# Packing Against Grease Beside Positive Charge: A Small Binder for Ribosomal Protein eL27

## The site and its chemistry

The site in these notes posed two chemical demands at once. It offered greasy side chains that wanted to be covered, and set among them were basic side chains that carried positive charge. A binder had to shelter the first without mishandling the second. The target was the large ribosomal subunit protein eL27 from Alveolata, possibly a single domain of it. The binder was a 63-residue helical miniprotein.

Target sequence: MAKFLKYGRVVILLQGRFAGKKAVIVKSSEDGTKDRKFGHVLVAGVERSPKKVTKRMGSKKIQKRTSVKPFIKYVNLNHIMPTRYSVKELCDFKELVKEDKIKNNAKSEVRDTLKKVFVEKYRTINPEEKSASHTKFFFSKLRF

Starting binder sequence: GKEKFEEIAMKMEEYLEEFFEDDSKLILRILEALEKLIEKKGNPYSEELMELFLDFLKEEAKQ

The predicted pose of the binder on its target:
Amino acid sequence: MAKFLKYGRVVILLQGRFAGKKAVIVKSSEDGTKDRKFGHVLVAGVERSPKKVTKRMGSKKIQKRTSVKPFIKYVNLNHIMPTRYSVKELCDFKELVKEDKIKNNAKSEVRDTLKKVFVEKYRTINPEEKSASHTKFFFSKLRF
Amino acid sequence: GKEKFEEIAMKMEEYLEEFFEDDSKLILRILEALEKLIEKKGNPYSEELMELFLDFLKEEAKQ
Repeated sequence: MAKFLKYGRVVILLQGRFAGKKAVIVKSSEDGTKDRKFGHVLVAGVERSPKKVTKRMGSKKIQKRTSVKPFIKYVNLNHIMPTRYSVKELCDFKELVKEDKIKNNAKSEVRDTLKKVFVEKYRTINPEEKSASHTKFFFSKLRF
Repeated sequence: GKEKFEEIAMKMEEYLEEFFEDDSKLILRILEALEKLIEKKGNPYSEELMELFLDFLKEEAKQ
């Protein structure tokens, strides 16, 4: 049976600085050969969610309200909760979030790139696509 | 509250039969983590998180 903690799954962090924040699994453990290897996943998440916009708003207001603050973190499997949502088709997270850039002190560059992509994808949600509800969930705050 | 947590946890236990042992162990660890969040009091996400996790389990059990 395939593990349900796979690439593109939307999870919610249960502990740490980003507790309560939504994230997507970018890299899961390998094929599950060792428990210690499965203790960690790499996630890309939304620290500060964008706000709603309307057609009446000017472009400056839209830019301010659609600002997204992403984060990147290695997280223990015991500290995440999977959801039924997936955003694996939102963008190519494997190309955007490369481990060697994160390890080579280029993490801020990766976050800046993610921010641009997230803003674009939030602004261009097509409500007629099946994935629209998943993308909306990913960018929304928990109800409180 | 505590009564809603127990109600949802009972429903989640019914879904455990649909999962293999390794997946069931992870599900139980997540339930333990959710219980600790409720015990902390004032965590605004615990009930919403439990509902989201139940929805996830329902969808995975259909697979």

The binder's helices 2 and 3 faced the target. From helix 2, Asp23, Leu26 and Ile27 met the target's Phe4, while Leu34 and Leu37 covered its Leu14. From helix 3, Leu49 reached the target's Ile12, Leu52 its Phe137, and Phe53 and Phe56 its Pro82. Charged pairs sat at the rim: binder Glu48 with target Arg143, and binder Glu60 with target Arg9.

The structures and the outcomes alike were computed; no experiment has checked any of them. In each trial, swaps were made on the best design so far, called the template.

## Leu14 and the target's C-terminal end

Trial 1 joined Leu34→Ile + Glu48→Arg. The pair was predicted to be harmless, with no real change, so the template stayed as it was. Ile34 kept Leu34's packing on the target's Leu14 and Met81. Arg48 gave up the salt bridge with the target's Arg143 but still hydrogen-bonded to that residue's backbone, and it moved from the target's Leu142 to its Phe144. The new contacts probably made up for the lost ones.

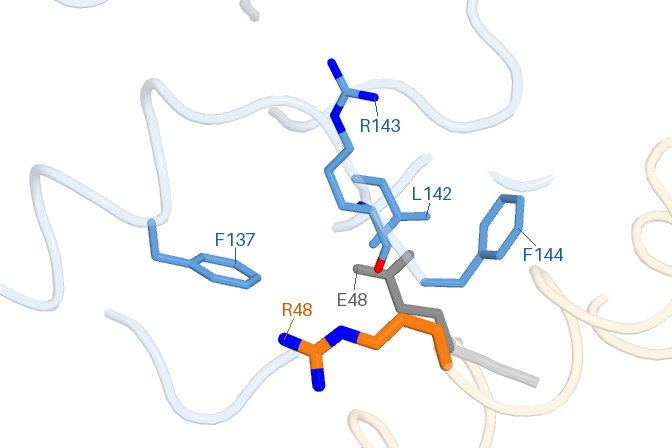
Close-up of Glu48→Arg, with the old side chain in gray, the new one in orange and the target's Phe137, Leu142, Arg143 and Phe144 in blue. Throughout, dashed lines are the polar contacts of just the one model drawn; the text counts only contacts that most of the models share.

Trial 2 joined Tyr45→Lys + Glu60→Asp. It was predicted to be severely harmful, and the template was kept. Tyr45 had packed on the target's Leu142 and Phe144, and Glu60 had paired with its Arg9. The variant's placement was too uncertain for new contacts to be read. One likely factor was Lys45, which would put a charge where an aromatic ring had covered greasy side chains.

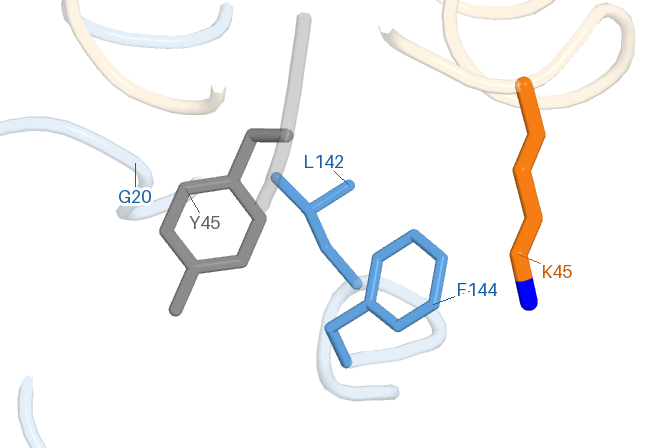
Close-up of Tyr45→Lys, the variant laid onto the earlier design's pose, with the target's Gly20, Leu142 and Phe144.

## Around the target's Phe4 and Asn78

Trial 3 joined Phe19→Arg + Asp23→Phe + Phe56→His. The calculation strongly disfavored the set, and none of it was carried forward. Phe19 had no steady contact with the target, but Asp23 packed on the target's Phe4, and Phe56 covered Phe4, Pro82 and Thr83. Again the model gave no dependable placement. Histidine is smaller and more polar than phenylalanine, so it probably covered that greasy patch less well, though the three swaps cannot be separated.

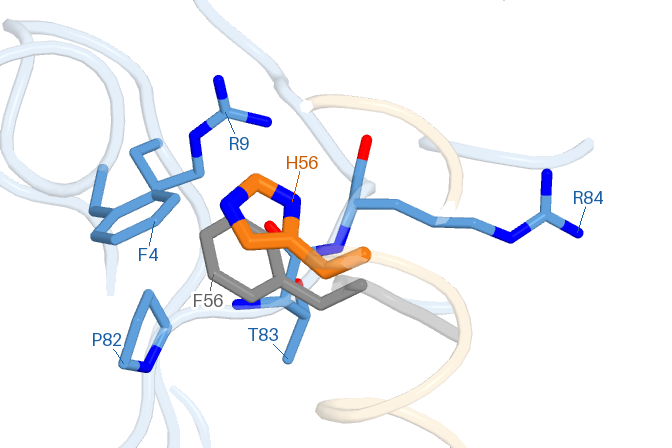
Close-up of Phe56→His, with the target's Phe4, Arg9, Pro82, Thr83 and Arg84.

Trial 4 made one swap, Arg29→Met. It was predicted to boost binding, and Met29 entered the template. Arg29 had lain against the target's Asn78; Met29 did the same, and the binder's Leu26 now touched Asn78 too. A likely reason is that an uncharged side chain gives up less water than arginine when it is packed against a surface.

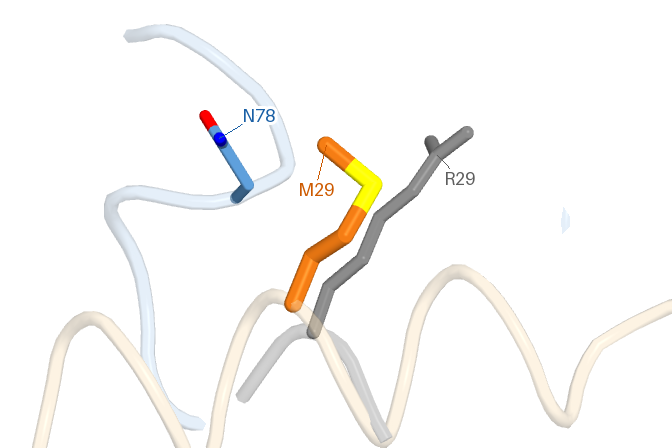
Close-up of Arg29→Met, with the target's Asn78.

Trial 5 joined Asp23→Gln + Glu48→Trp + Leu52→Ser. Binding was predicted to diminish sharply, and the template stood. In it, Asp23 packed on the target's Ala2 and Phe4, Glu48 on Leu142, and Leu52 on Phe137. No trustworthy arrangement emerged for the variant. Serine is small and polar, so it was probably a poor replacement for leucine against Phe137, but the other two swaps may have mattered as much.

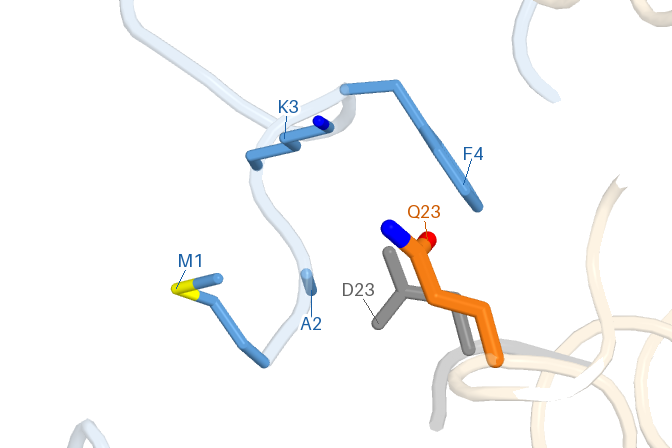
Close-up of Asp23→Gln, with the target's Met1, Ala2, Lys3 and Phe4.

## The outer side of helix 2 and the start of helix 3

Trial 6 joined Glu32→Arg + Lys40→Asn. The pair was predicted to be harmful, and the template was unchanged. Neither position held a steady target contact before or after. Elsewhere, the binder's Leu26 lost the target's Leu77 and Asn78, and Ala33 lost its Leu14, while Tyr45 gained Gly20 and Leu142 and Glu48 gained a hydrogen bond to the backbone of Arg143. With gains and losses so mixed, the contacts did not settle the cause.

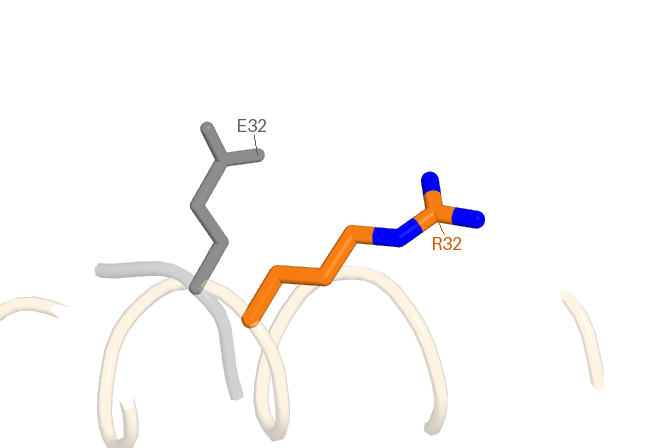
Close-up of Glu32→Arg, with no target residue close enough to be drawn.

Trial 7 joined Glu48→Trp + Leu49→Phe. This too was disfavored by the calculation, and the template remained. Trp48 lost Glu48's contact with the target's Leu142 and found no steady one of its own. Phe49 kept Leu49's packing on Ile12 and Phe144 and added Leu142, while the binder's Leu52 gained Met81 and Thr83. More greasy contact thus came with a poorer prediction, which the contacts do not explain.

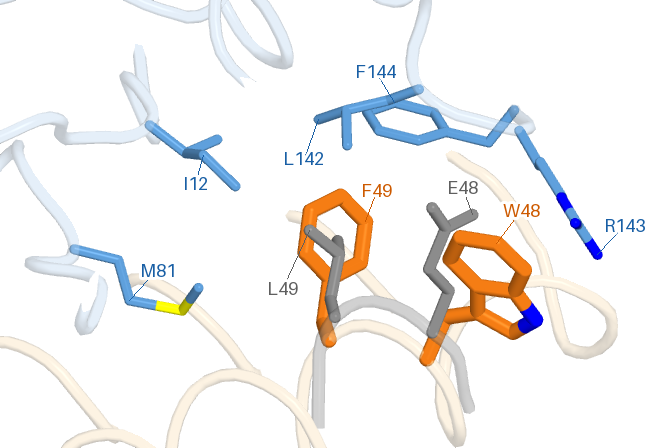
Close-up of Leu49→Phe and Glu48→Trp, with the target's Ile12, Met81, Leu142, Arg143 and Phe144.

## The greasy face of helix 2

Trial 8 joined Asp23→Ile + Leu26→Tyr + Leu34→His. It was predicted to be very harmful, and nothing was kept. Ile23 left the target's Ala2 and Phe4 for Met1. Tyr26 also moved to Met1, leaving Leu77 and Asn78. His34 lost both Leu14 and Met81, and the binder's Ile27 lost Phe4; the only gain was Leu49 on Met81. Polar histidine was probably ill suited to the greasy spot that Leu34 had filled, though it was not tested alone.

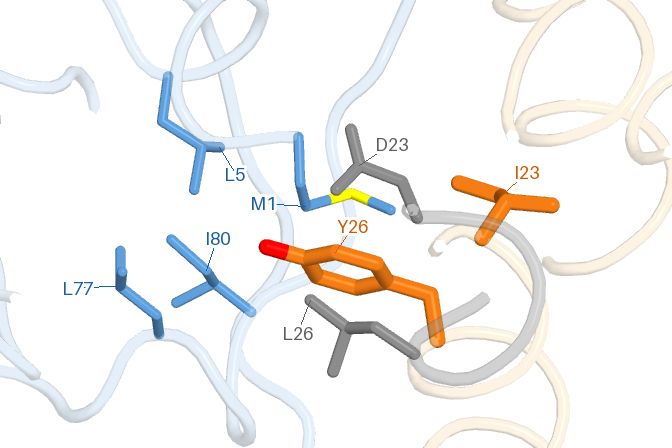
Close-up of Leu26→Tyr and Asp23→Ile, the old binder laid onto the new pose, with the target's Met1, Leu5, Leu77 and Ile80.

Trial 9 joined Leu34→Gln + Leu37→Ser + Glu60→Pro. The calculation came out heavily against it, and the template held. Leu34 had covered the target's Leu14 and Met81, Leu37 its Leu14 and Phe144, and Glu60 had packed on Phe4 and paired with Arg9. The variant's pose could not be relied on. Two polar side chains in place of two leucines probably weakened the cover over Leu14, but the loss of Glu60's charge could also have contributed.

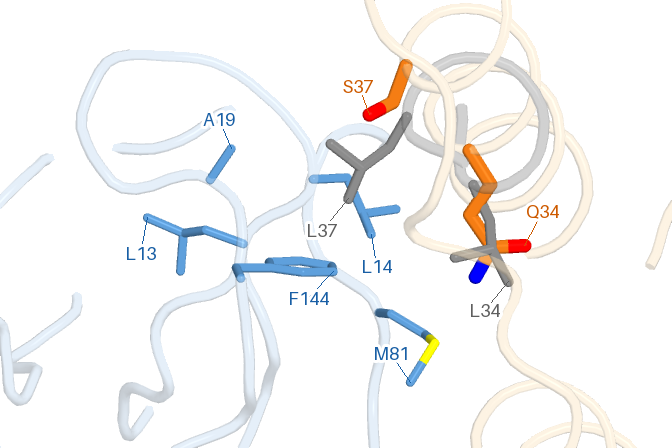
Close-up of Leu37→Ser and Leu34→Gln, the variant laid onto the earlier design's pose, with the target's Leu13, Leu14, Ala19, Met81 and Phe144.

## Asn78, the C-terminal tail and Arg84

Trial 10 joined Glu32→Arg + Ala33→Asn + Tyr45→Leu. Together they were predicted to be helpful, and all three entered the template. Asn33 kept Ala33's packing on the target's Leu14 and added a side-chain hydrogen bond to the backbone of Asn78. Leu45 gave up Tyr45's hydrogen bond to the backbone of Arg143 and packed on Leu142 and Phe144. Arg32 still touched nothing steadily. Asn33's new bond is a plausible source of the gain, but no variant isolated it.

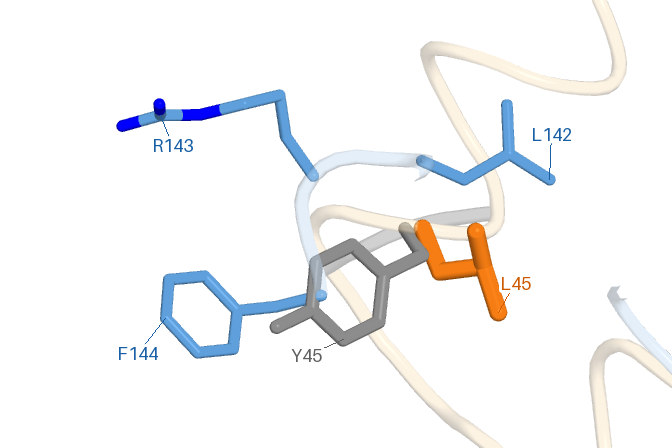
Close-up of Tyr45→Leu, with the target's Leu142, Arg143 and Phe144.

Trial 11 made one swap, Glu59→Asp. The effect was predicted to be negligible, and Glu59 stayed in the template. Glu59 had only grazed the target's Arg84, whereas Asp59 packed on it and formed a salt bridge, with the binder's Asp55 also touching it. The extra pairing probably earned little because both charges had to give up water to meet.

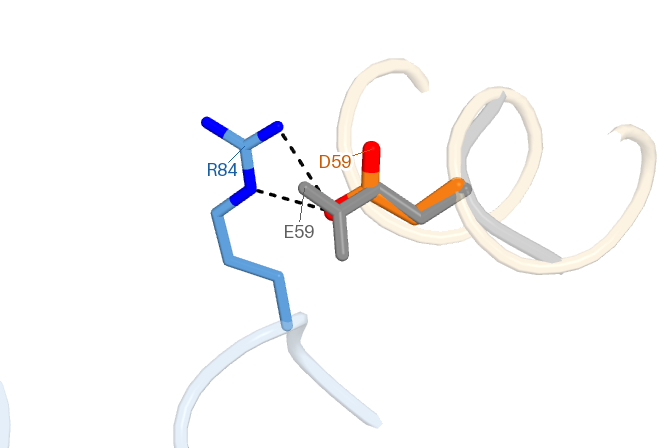
Close-up of Glu59→Asp, with the target's Arg84.

Trial 12 made one swap, Leu45→Ile. It was predicted to be harmless, no better and no worse, and Leu45 was retained. Ile45 still packed on the target's Leu142 but lost Phe144. The two side chains are equal in size and similarly greasy, which probably accounts for the even result.

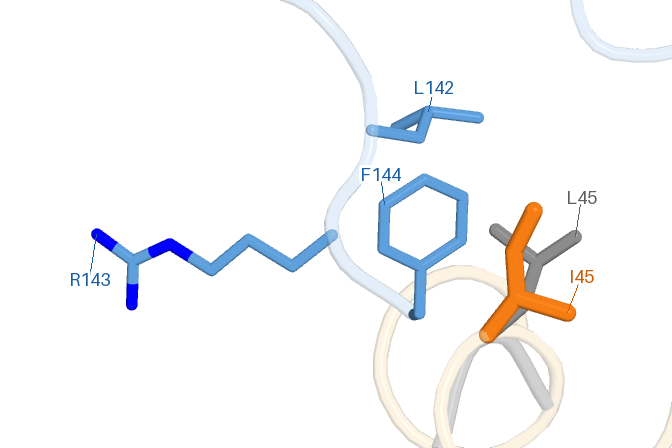
Close-up of Leu45→Ile, with the target's Leu142, Arg143 and Phe144.

## The Phe4 corner and the binder's outer surface

Trial 13 joined Phe5→Leu + Asp23→Glu. The pair was favored by the calculation, and both swaps were carried forward. Leu5, like Phe5, had no steady target contact. Glu23 packed on the target's Phe4 just as Asp23 had, and kept its negative charge near the basic Lys3. Elsewhere, the binder's Leu45 and Glu48 lost contacts with Leu142, and Glu48 its hydrogen bond to Arg143's backbone. The contacts therefore do not explain the gain.

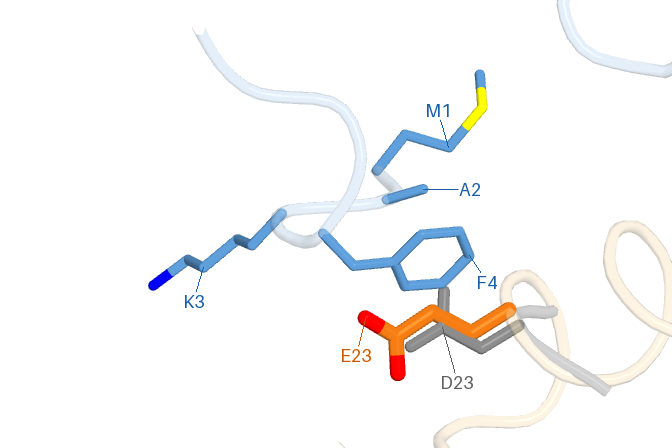
Close-up of Asp23→Glu, with the target's Met1, Ala2, Lys3 and Phe4.

Trial 14 made one swap, Lys25→Glu. It was predicted to diminish binding, and Lys25 stayed. Lys25 had no steady contact, while Glu25 formed a salt bridge with the target's Lys37 and packed on its Phe38. Meanwhile the binder's Leu26 lost the target's Phe4. The new charged pair probably did not repay that loss of greasy packing.

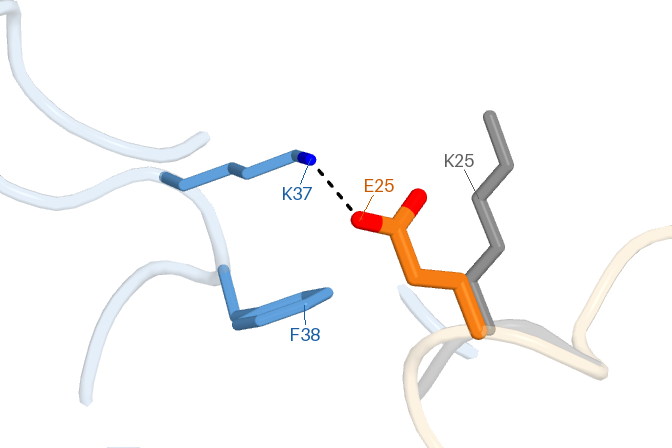
Close-up of Lys25→Glu, with the target's Lys37 and Phe38.

Trial 15 joined Tyr15→Phe + Lys40→Asn. The calculation disfavored the pair, and the template was left alone. Neither position touched the target steadily before or after. The binder's Glu23 gained a hydrogen bond to the backbone of Lys3, and Glu48 gained both a hydrogen bond to Arg143's backbone and a salt bridge with Arg143. The contacts improved while the prediction worsened, so the cause stayed unexplained.

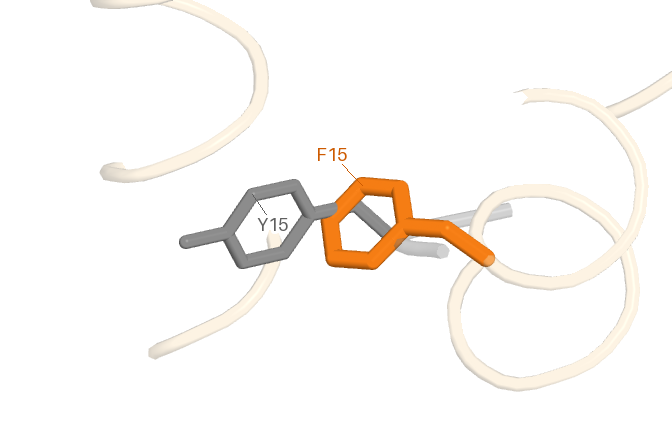
Close-up of Tyr15→Phe, with no target residue close enough to be drawn.

## Leu14 and Phe4 revisited

Trial 16 joined Leu37→Ile + Pro44→Gly + Glu59→Asp. The set was predicted to be harmful, and it was dropped. Ile37 still packed on the target's Leu14, Gly44 touched nothing steadily, as with Pro44, and Asp59 again paired with Arg84. The binder's Glu48 regained Leu142 and Arg143's backbone. However, Leu26 left Leu77 and Asn78 for Met1, and Ile30 lost Asn78. That thinner packing around Asn78 may have been the cost.

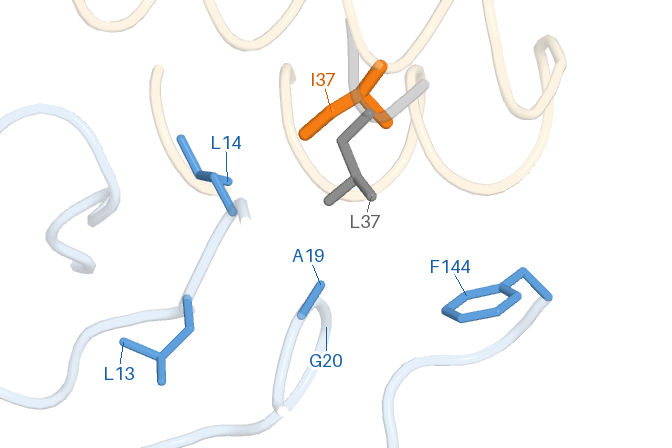
Close-up of Leu37→Ile, with the target's Leu13, Leu14, Ala19, Gly20 and Phe144.

Trial 17 joined Glu23→Arg + Leu34→Ile. Binding was predicted to fall steeply, and the template stood. Arg23 still packed on the target's Phe4, and Ile34 on Leu14 and Met81. The binder's Leu26 and Ile30 lost Asn78, and Ile30 also lost Pro82, despite new contacts from Glu48 to Leu142 and Glu59 to Arg84. Since Ile34 had been harmless beside Arg48 in trial 1, suspicion fell on Arg23, whose positive charge sat near the target's Lys3.

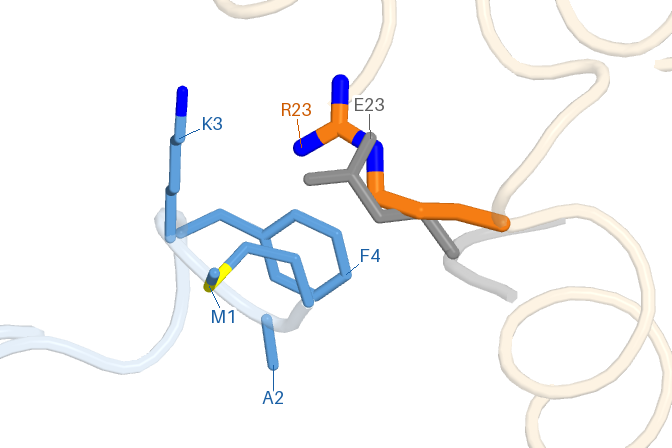
Close-up of Glu23→Arg, with the target's Met1, Ala2, Lys3 and Phe4.

## The final complex

The best design was the template from trial 13. It carried Phe5→Leu, Asp23→Glu, Arg29→Met, Glu32→Arg, Ala33→Asn and Tyr45→Leu, and was predicted to bind far better than the start.

Final binder sequence: GKEKLEEIAMKMEEYLEEFFEDESKLILMILRNLEKLIEKKGNPLSEELMELFLDFLKEEAKQ

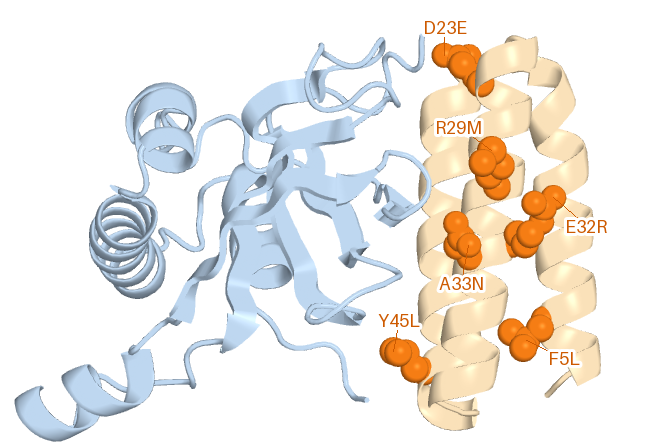
The whole final complex, with the target in pale blue, the binder in pale orange and the side chains that differ from the start as orange spheres.

## What this target wants from a binder

The predictions favored a greasy core with acidic residues at its rim. On helix 2, Leu26, Ile30, Leu34 and Leu37 covered the target's Leu14, Asn78 and Met81. Isoleucine kept the contacts at 34, while polar replacements at 34 and 37 appeared only in strongly disfavored sets. On helix 3, Leu49, Leu52, Phe53 and Phe56 did similar work; Phe53 was never varied.

Position 23 was best left acidic: glutamine, phenylalanine, isoleucine and arginine all fell in strongly disfavored sets, though never alone. Glu60, facing Arg9, also looked worth keeping, with the same caution. At 59, either acid served.

Near Asn78, methionine at 29 was favored over arginine by a clean single swap, and asparagine at 33 came with a helpful set. Position 45 accepted leucine or isoleucine, while lysine there belonged to a harmful pair. Tryptophan at 48 was best avoided, since both sets containing it did poorly.

Residues away from the interface deserved care too. Lys25 was better left alone, and so, more tentatively, was Lys40, whose change to asparagine featured in two disfavored pairs. Finally, added contacts were no guarantee: several variants gained salt bridges or hydrogen bonds and were still predicted to be no better, or worse.